Side-chain chemistry of a minibinder against an Anoxybacillus DUF5071 protein

A surface that mixes carboxylates with exposed nonpolar side chains sets a binder two tasks. It must cover the greasy groups, and it must give the nearby acids partners to replace the water they lose. The site considered here, on a DUF5071 domain-containing protein from Anoxybacillus, posed this problem with aspartates scattered among methionines and tryptophans, many of them in loops.

Target sequence: MELSEVKRLMKNLSWNMPQEVQLSAIRELTTIDDEYTPLLIQDTEKHCWENAVKVLNKIGYPRNRLAIPCLIELMQDMNWPGVPTAIEILKSIDKSVIVPHIEASLIKAAEDDDRMWIGGIQRLIDILQISESDFHDKEVYKLLKLSDW

Starting binder, a helical miniprotein of 93 residues: RLRRLRKAVDLAFRRAAQRVLNAARERAEARGFTEEKKFEVKERILKILYERFRGLFKELSLEEGPAVVEERASKMTPEEKRAIFERAVEILQ

This is the structural model for those sequences.
């Protein structure tokens, strides 16, 4: 499927569209090339994200591997659309795959002074049962001290 | 370009909300809330803040948004922060 068709279908993920349009877009977008999977979140708005994450869940791992950073970015606000399903996806993937992405996200959140995102990541690793021993860089684990709660 | 501006507004909102959350954390600790209750209160506070800022977001250009969010947040008094906390607790029962 070409990029222009992917972008056209992504507009139909909006919860403002008729439900049958949303469901059709979800079904068709499961066939996209893996390289386009991050665009489902990166190139859409919040009103598309619940359905975008449903597409990523239906695609499954390892095809959705390139979107893992985008799923962790949703932890910036645990009230955002798609967060419960994003957590389901991340739970289904081996910790050894997830941990490097968590480490990268913590570094970026600390650089941005994004303490709410650090707090969301803390919540995520609690749910995933990731501990300090699972981290490659223990100094990055210490960044969790910056979380708001 | 629009995506970058929206991310900047979202970050500004999260930084601004942090001021209210810092005050609320102290109040939740004083009341002996469990970690689960603290999380519920945090999420409710964020919903209240989103509602307060939603009218602002309708009026803003995305380029001006981060600065206006920051200015509005800096004007919140301790009394307003307390009222938001108390409302969040009241809603959660």
């Amino acid at each position: 499927m070409e990029l222009s068709e992917v972008k056209r279908l992504m507009k139909n993920l909006s919860w403002n569209m008729p439900q049958e349009v949303q469901l059709s877009a979800i079904r068709e977008l499961t066939t996209i090339d893996d390289e386009y999977t991050p665009l489902l979140i990166q190139d859409t708005e919040k009103h598309c994200w619940e359905n975008a994450v449903k597409v990523l869940n239906k695609i499954g791992y390892p095809r959705n591997r390139l979107a893992i950073p985008c799923l962790i970015e949703l932890m910036q606000d645990m009230n955002w659309p798609g967060v419960p399903t994003a957590i389901e996806i991340l739970k289904s993937i081996d910790k050894s795959v997830i941990v490097p992405h968590i480490e990268a996200s913590l570094i970026k959140a600390a650089e941005d002074d994004d303490r709410m995102w650090i707090g969301g990541i803390q919540r995520l690793i609690d749910i995933l049962q990731i501990s300090e021993s699972d981290f490659h860089d223990k100094e990055v684990y210490k960044l969790l001290k910056l979380s708001d709660w | 370009r629009l995506r970058r501006l929206r991310k900047a507004v979202d970050l500004a909102f999260r930084r601004a909300a942090q001021r209210v959350l810092n005050a609320a954390r102290e109040r939740a600790e004083a009341r002996g809330f469990t970690e689960e209750k603290k999380f519920e209160v945090k999420e409710r506070i964020l919903k209240i803040l989103y509602e307060r800022f939603r009218g602002l977001f309708k009026e803003l250009s995305l380029e001006e948004g981060p600065a206006v969010v920051e200015e509005r947040a800096s004007k919140m008094t301790p009394e307003e922060k307390r009222a938001i906390f108390e409302r969040a607790v009241e809603i959660l029962q």

All structures and changes in binding described here were predicted by computation, and none was measured. Each variant was made from the running best, initially the starting binder, and compared with it. Residues belong to the binder unless identified as the target's.

1. R6→P sent computed binding down. In helix 1, R6 had formed a salt bridge with the target's E45, whereas proline found no lasting partner. R4 came to rest against that glutamate, and R3 lost its packing against the target's Q42. Proline lacks the amide hydrogen that a helix uses, so the cost may have come from a disturbed backbone as well as from the missing charge. The starting binder remained the running best.

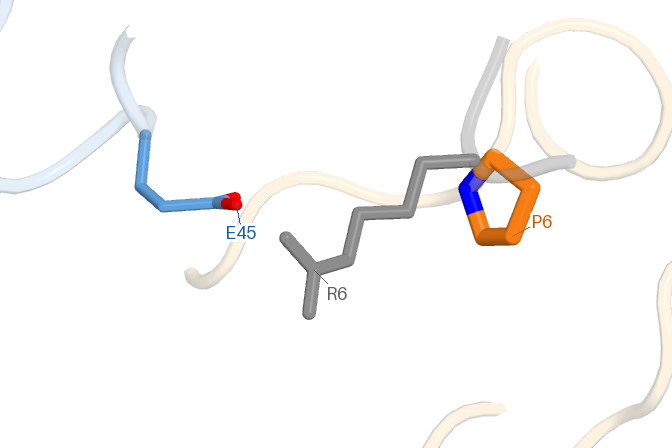
R6→P beside the target's E45, with the old side chain in gray, the new one in orange and the target residue in blue. These views use one predicted model apiece and draw its polar contacts as dashes; the discussion ignores those that don't recur across predictions.

2. With L46→I, computed binding went up, and the variant became the running best. Both side chains lay against the target's M116 from helix 2, so the contacts did not explain the gain. Isoleucine branches closer to the backbone than leucine and may simply have fitted the methionine better.

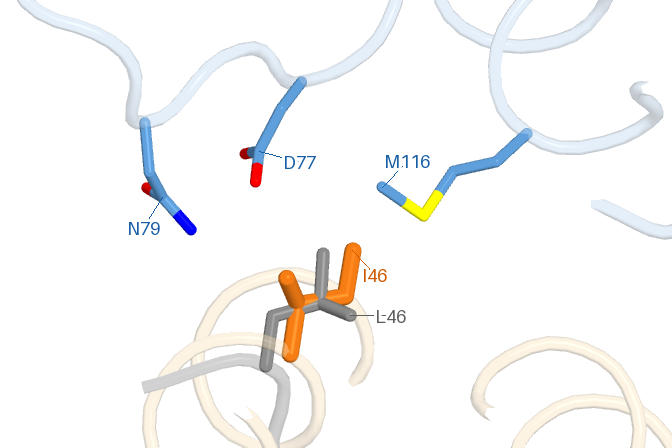
L46→I with the target's D77, N79 and M116.

3. E43→Q raised computed binding greatly. The glutamate in helix 2 had hydrogen-bonded to the target's N79 but sat near the like charge of the target's D77. Glutamine nestled against the same asparagine, with hydrogen bonding that also involved the backbone. An amide keeps roughly the shape of the acid while removing its charge and adding a donor, which probably suited this acidic loop. The swap was carried forward, although D10 lost its salt bridge to the target's K46.

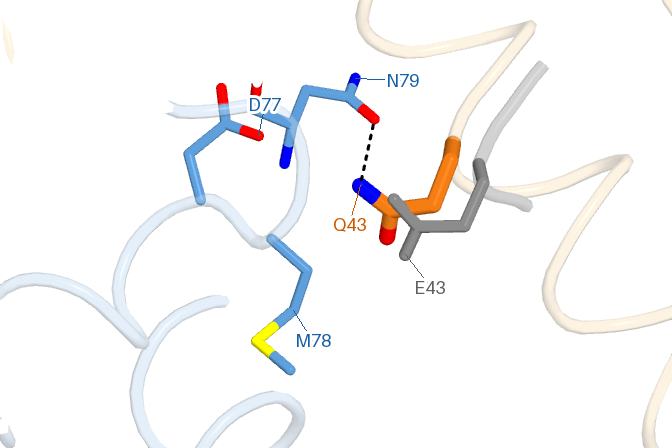
E43→Q next to the target's D77, M78 and N79.

4. When R14→W and Q43→R were made together, computed binding went far down. R14 had supplied a salt bridge to the target's D114, a hydrogen bond to its Q76 and packing against its M116, while Q43 had held the target's N79. The variant could not be placed reliably on the target, so its contacts were unknown. Tryptophan cannot replace an ion pair, and arginine may have been too long at position 43, but neither swap could be blamed alone.

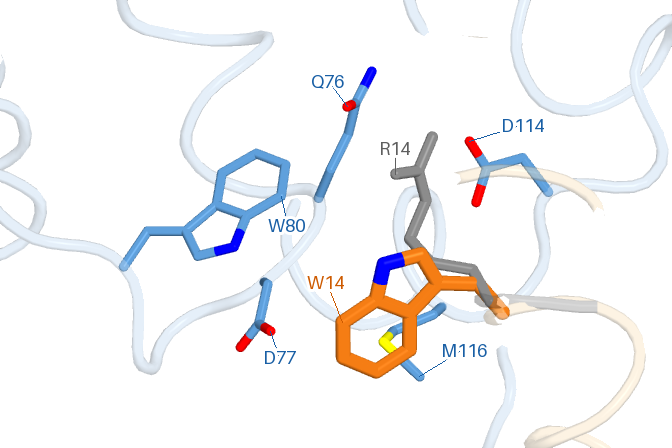
R14→W, with the variant laid onto the earlier design's pose, among the target's Q76, D77, W80, D114 and M116.

5. Pairing L21→Y with K42→V drove computed binding steeply down. L21 in helix 1 and K42 in helix 2 had both rested against D148 and W149 at the target's C-terminus, with the lysine bridging to the aspartate. The binder now adopted a different pose, in which both new side chains met the target's N79. Added bulk, lost charge or both may have dislodged it from the terminus.

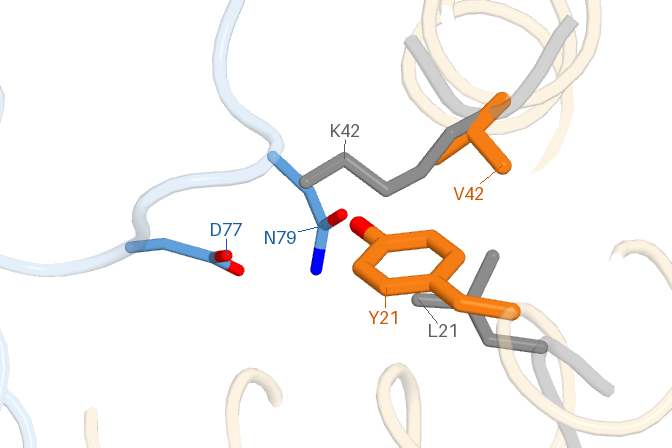
K42→V and L21→Y near the target's D77 and N79, with the old binder laid onto the new pose.

6. The combination of R1→D and K42→V lowered computed binding by a large margin. Position 1 had no persistent contact with the target before or after. V42 still touched the target's W149 but gave up the salt bridge to its D148, and Q18 and L21 lost hold of that aspartate too. This pointed to the lysine as the likelier cause, although an effect of the charge reversal at position 1 could not be excluded.

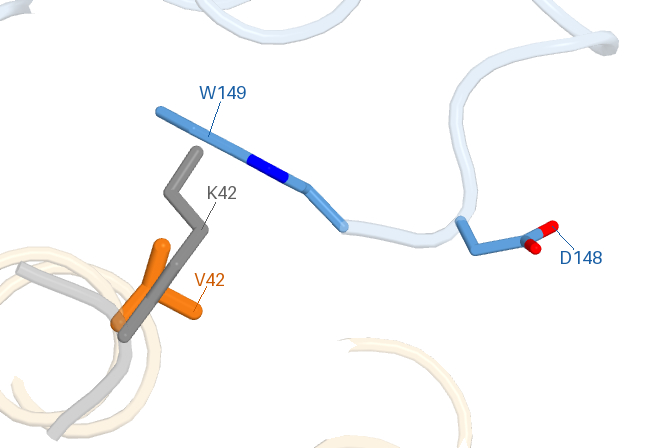
K42→V with the target's D148 and W149.

7. Q18→N left computed binding about level. From helix 1, glutamine had touched the target's R115 and D148 and hydrogen-bonded to the latter's backbone. The shorter asparagine reached only the arginine, while L21 gained a backbone hydrogen bond to the target's W149. Either the lost contacts mattered little or the new bond offset them. The running best kept Q18.

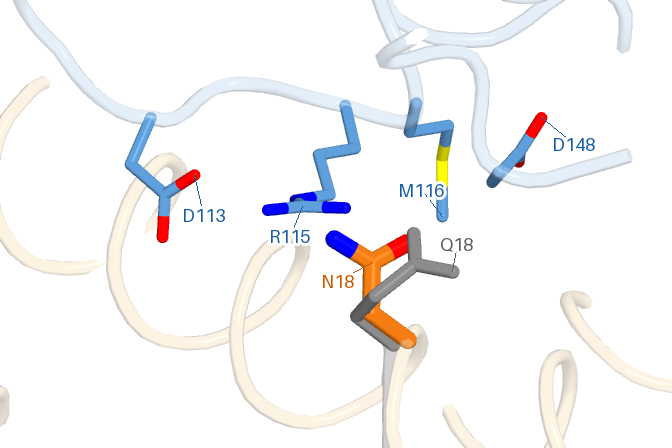
Q18→N among the target's D113, R115, M116 and D148.

8. After R6→E, computed binding was essentially unchanged, and the swap was not kept. In the running best, R6 only grazed the target's E45. Glutamate put a like charge beside that residue, while D10 regained its salt bridge to the target's K46. Since position 6 tolerated a reversed charge, the earlier cost of proline more plausibly came from its effect on the helix.

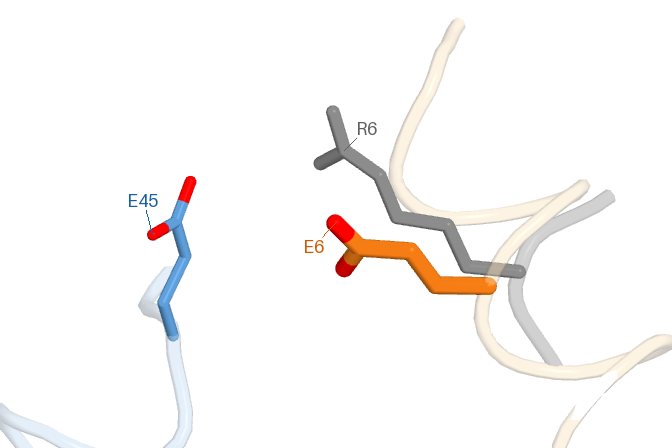
R6→E beside the target's E45.

9. R15→K made no appreciable difference to computed binding. Lysine preserved the hydrogen bond from helix 1 to the backbone of the target's D112 and also leaned on its D113, and L21 gained a backbone hydrogen bond to the target's W149. Either long, positive donor seemed adequate beside this run of aspartates. R15 stayed in the running best.

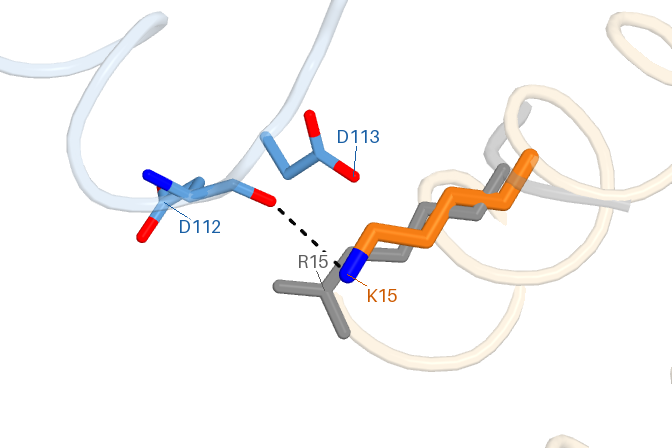
R15→K with the target's D112 and D113.

10. With K42→Y, computed binding fell sharply. Lysine had laid its chain against the target's D148 and W149 and paired its charge with the aspartate, whereas the tyrosine variant yielded no trustworthy pose. Taken with the two valine variants, this suggested that position 42 needed a flexible, positive side chain, for which neither a small hydrophobe nor a ring could substitute.

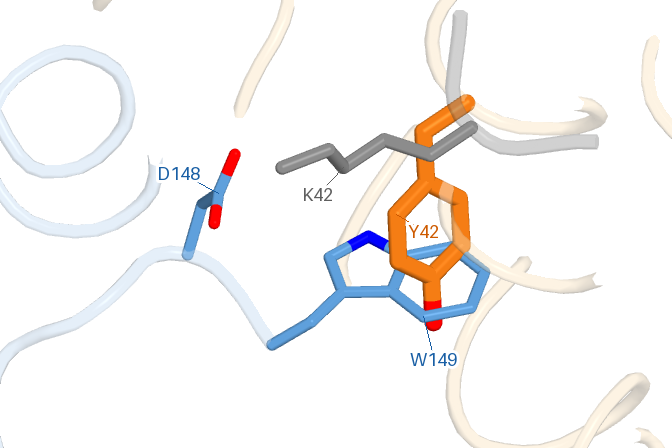
K42→Y by the target's D148 and W149, with the variant laid onto the earlier design's pose.

11. The triple swap R14→V, Q18→V and R25→I took computed binding far down. Along helix 1, R14 had engaged the target's Q76, D114 and M116, Q18 its R115 and D148, and R25 its W149. Where the variant sat was uncertain. Short, branched hydrophobes offer less reach and no polar groups, and valine favors helices only weakly, but the share of each swap could not be separated.

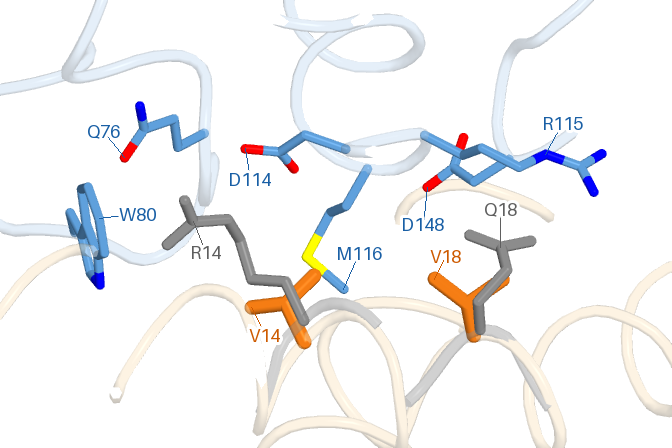
R14→V and Q18→V, with the variant laid onto the earlier design's pose, near the target's Q76, D114, R115, M116 and D148.

12. K38→Y produced a large drop in computed binding. This helix 2 lysine had lain against the target's W149, and no dependable arrangement emerged with tyrosine in its place. Lysine can drape its methylenes over an indole and offer its charge to the ring face. A rigid, neutral ring may have lost that fit or crowded the tryptophan.

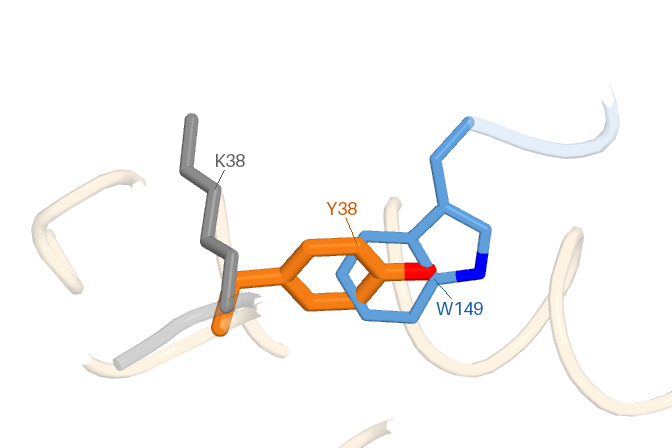
K38→Y beside the target's W149, with the variant laid onto the earlier design's pose.

13. On making R25→D, computed binding went down a long way. Arginine had flanked the target's W149, but aspartate made no sustained contact, and the binder shifted to another pose. A short acid would cover the ring poorly and was probably repelled by the target's acidic C-terminal end.

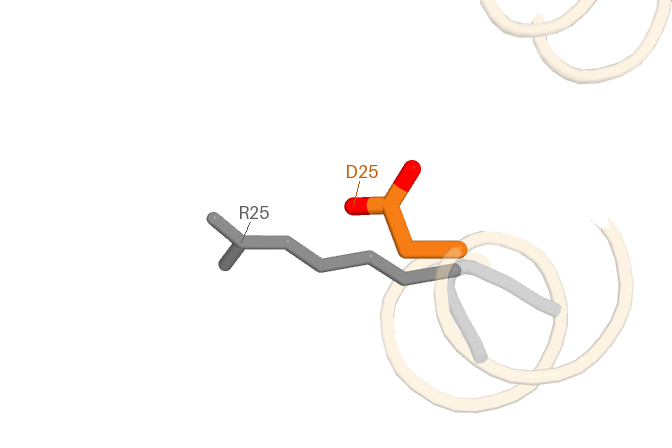
R25→D, with the old binder laid onto the new pose and no target residue near enough to be drawn.

14. F39→D cut computed binding severely. The phenyl ring in helix 2 had sat against the target's M78 and R123, and aspartate held neither, despite the arginine's opposite charge. Q43 also lost packing and a hydrogen bond with the target's N79, although D10 recovered its bridge to the target's K46. The ring likely provided nonpolar cover and steadied Q43, one helical turn away.

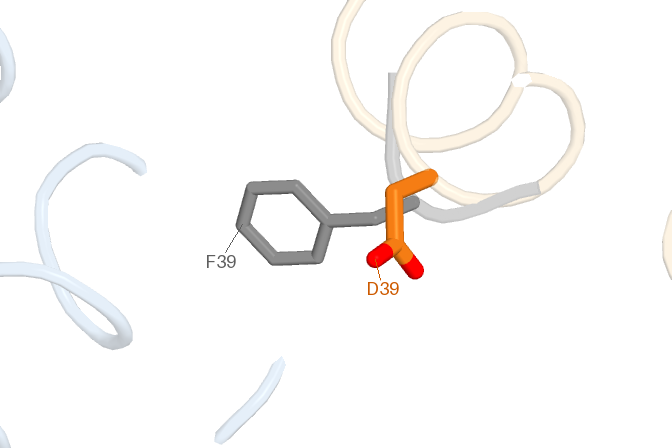
F39→D, shown with the old binder laid onto the new pose and without target residues, as none lies close enough.

15. Together, L11→V and R15→A brought computed binding down heavily. L11 had contacted the target's D112 and D114, and R15 had hydrogen-bonded to the backbone of the former. Neither shorter side chain kept a hold on the target. Salt bridges gained by R3 and D10 and a backbone hydrogen bond gained by L21 did not compensate. Reach toward these aspartates appeared to matter, though the two swaps were not tested apart.

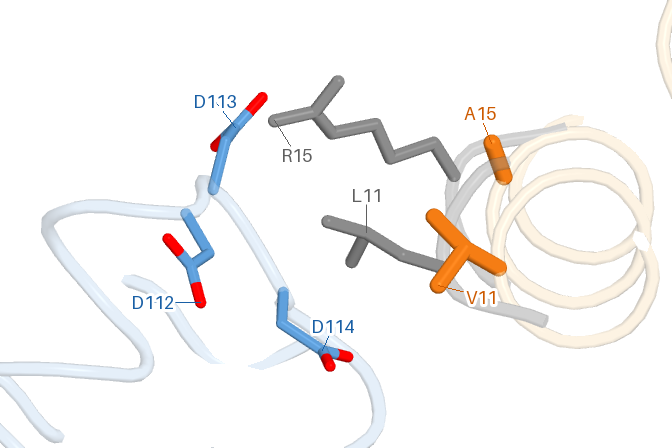
L11→V and R15→A with the target's D112, D113 and D114.

16. N22→D with A24→L moved computed binding up, and both helix 1 swaps entered the running best. N22 had only skimmed the target's R115 and D148, whereas aspartate formed a salt bridge with the arginine at the price of lying near the acid. Position 24 brushed the target's W149 lightly before and after. Elsewhere, R25 bridged to the target's D148, D10 bridged to its K46, and L21 gained a backbone hydrogen bond to its W149, while L11, Q18 and L21 lost some packing. The new ion pairs were a plausible source of the gain, but neither swap was isolated.

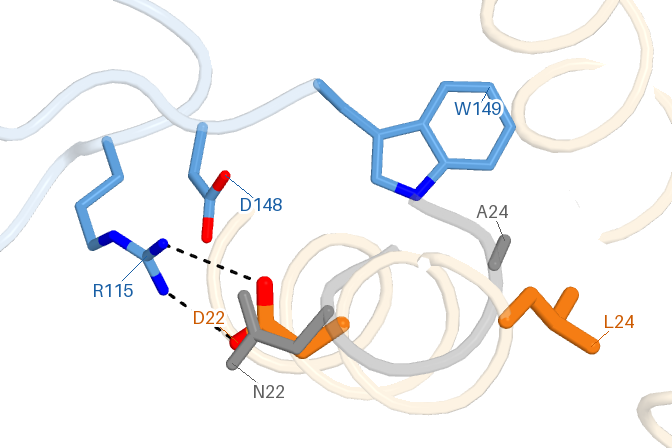
N22→D and A24→L near the target's R115, D148 and W149.

17. With Q18→F, L60→E and V69→I, computed binding went up, and all three were kept. Q18 had by then rested only against the target's R115, while phenylalanine spanned both that residue and the target's D148. L21 and K42 gained contact with this aspartate, the lysine through a salt bridge as well. D22 no longer lay close to it, and D22 and R25 lost their salt bridges. Positions 60 and 69 in helix 3 had no regular contact with the target in either form. The broader ring offered the most direct explanation, though the other swaps may have helped through the fold.

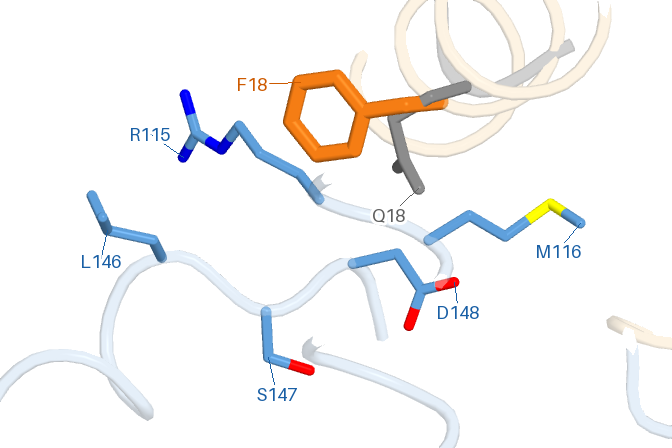
Q18→F among the target's R115, M116, L146, S147 and D148.

Variant 17 was the best overall, with computed binding far above that of the starting binder. It carried Q18→F, N22→D, A24→L, E43→Q, L46→I, L60→E and V69→I.

Final sequence: RLRRLRKAVDLAFRRAAFRVLDALRERAEARGFTEEKKFEVKQRIIKILYERFRGLFKEESLEEGPAVIEERASKMTPEEKRAIFERAVEILQ

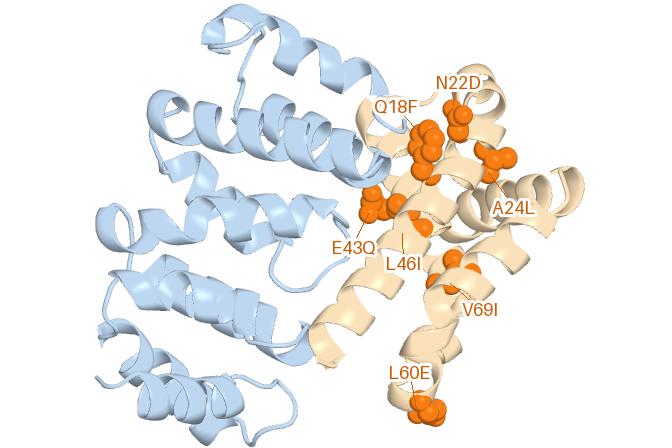
The whole final complex, with the target in pale blue, the binder in pale orange and the side chains that differ from the start as orange spheres.

The predictions favored a binder that enclosed the target's terminal W149 and supplied positive charge beside its D148. L21, R25, K38 and K42 did this work, with A28, V41, I45 and F85 also lining the tryptophan. Long, basic side chains were preferred at 25, 38 and 42, probably because they combine a nonpolar stem with a charged tip. At the target's D112 to D114, the favored arrangement was L11, R14 and either arginine or lysine at 15, although the evidence for 11 and 14 came only from combined swaps.

Along helix 2, the predictions favored phenylalanine at 39 against the target's M78 and R123, a neutral amide at 43 against its N79, and isoleucine at 46 against its M116. F18, D22 and L24 were supported only as members of groups. The changes to avoid were proline at 6, an acid at 25, 39 or 43, tyrosine at 38 or 42, and shortening several of the contacting side chains of helix 1 at once.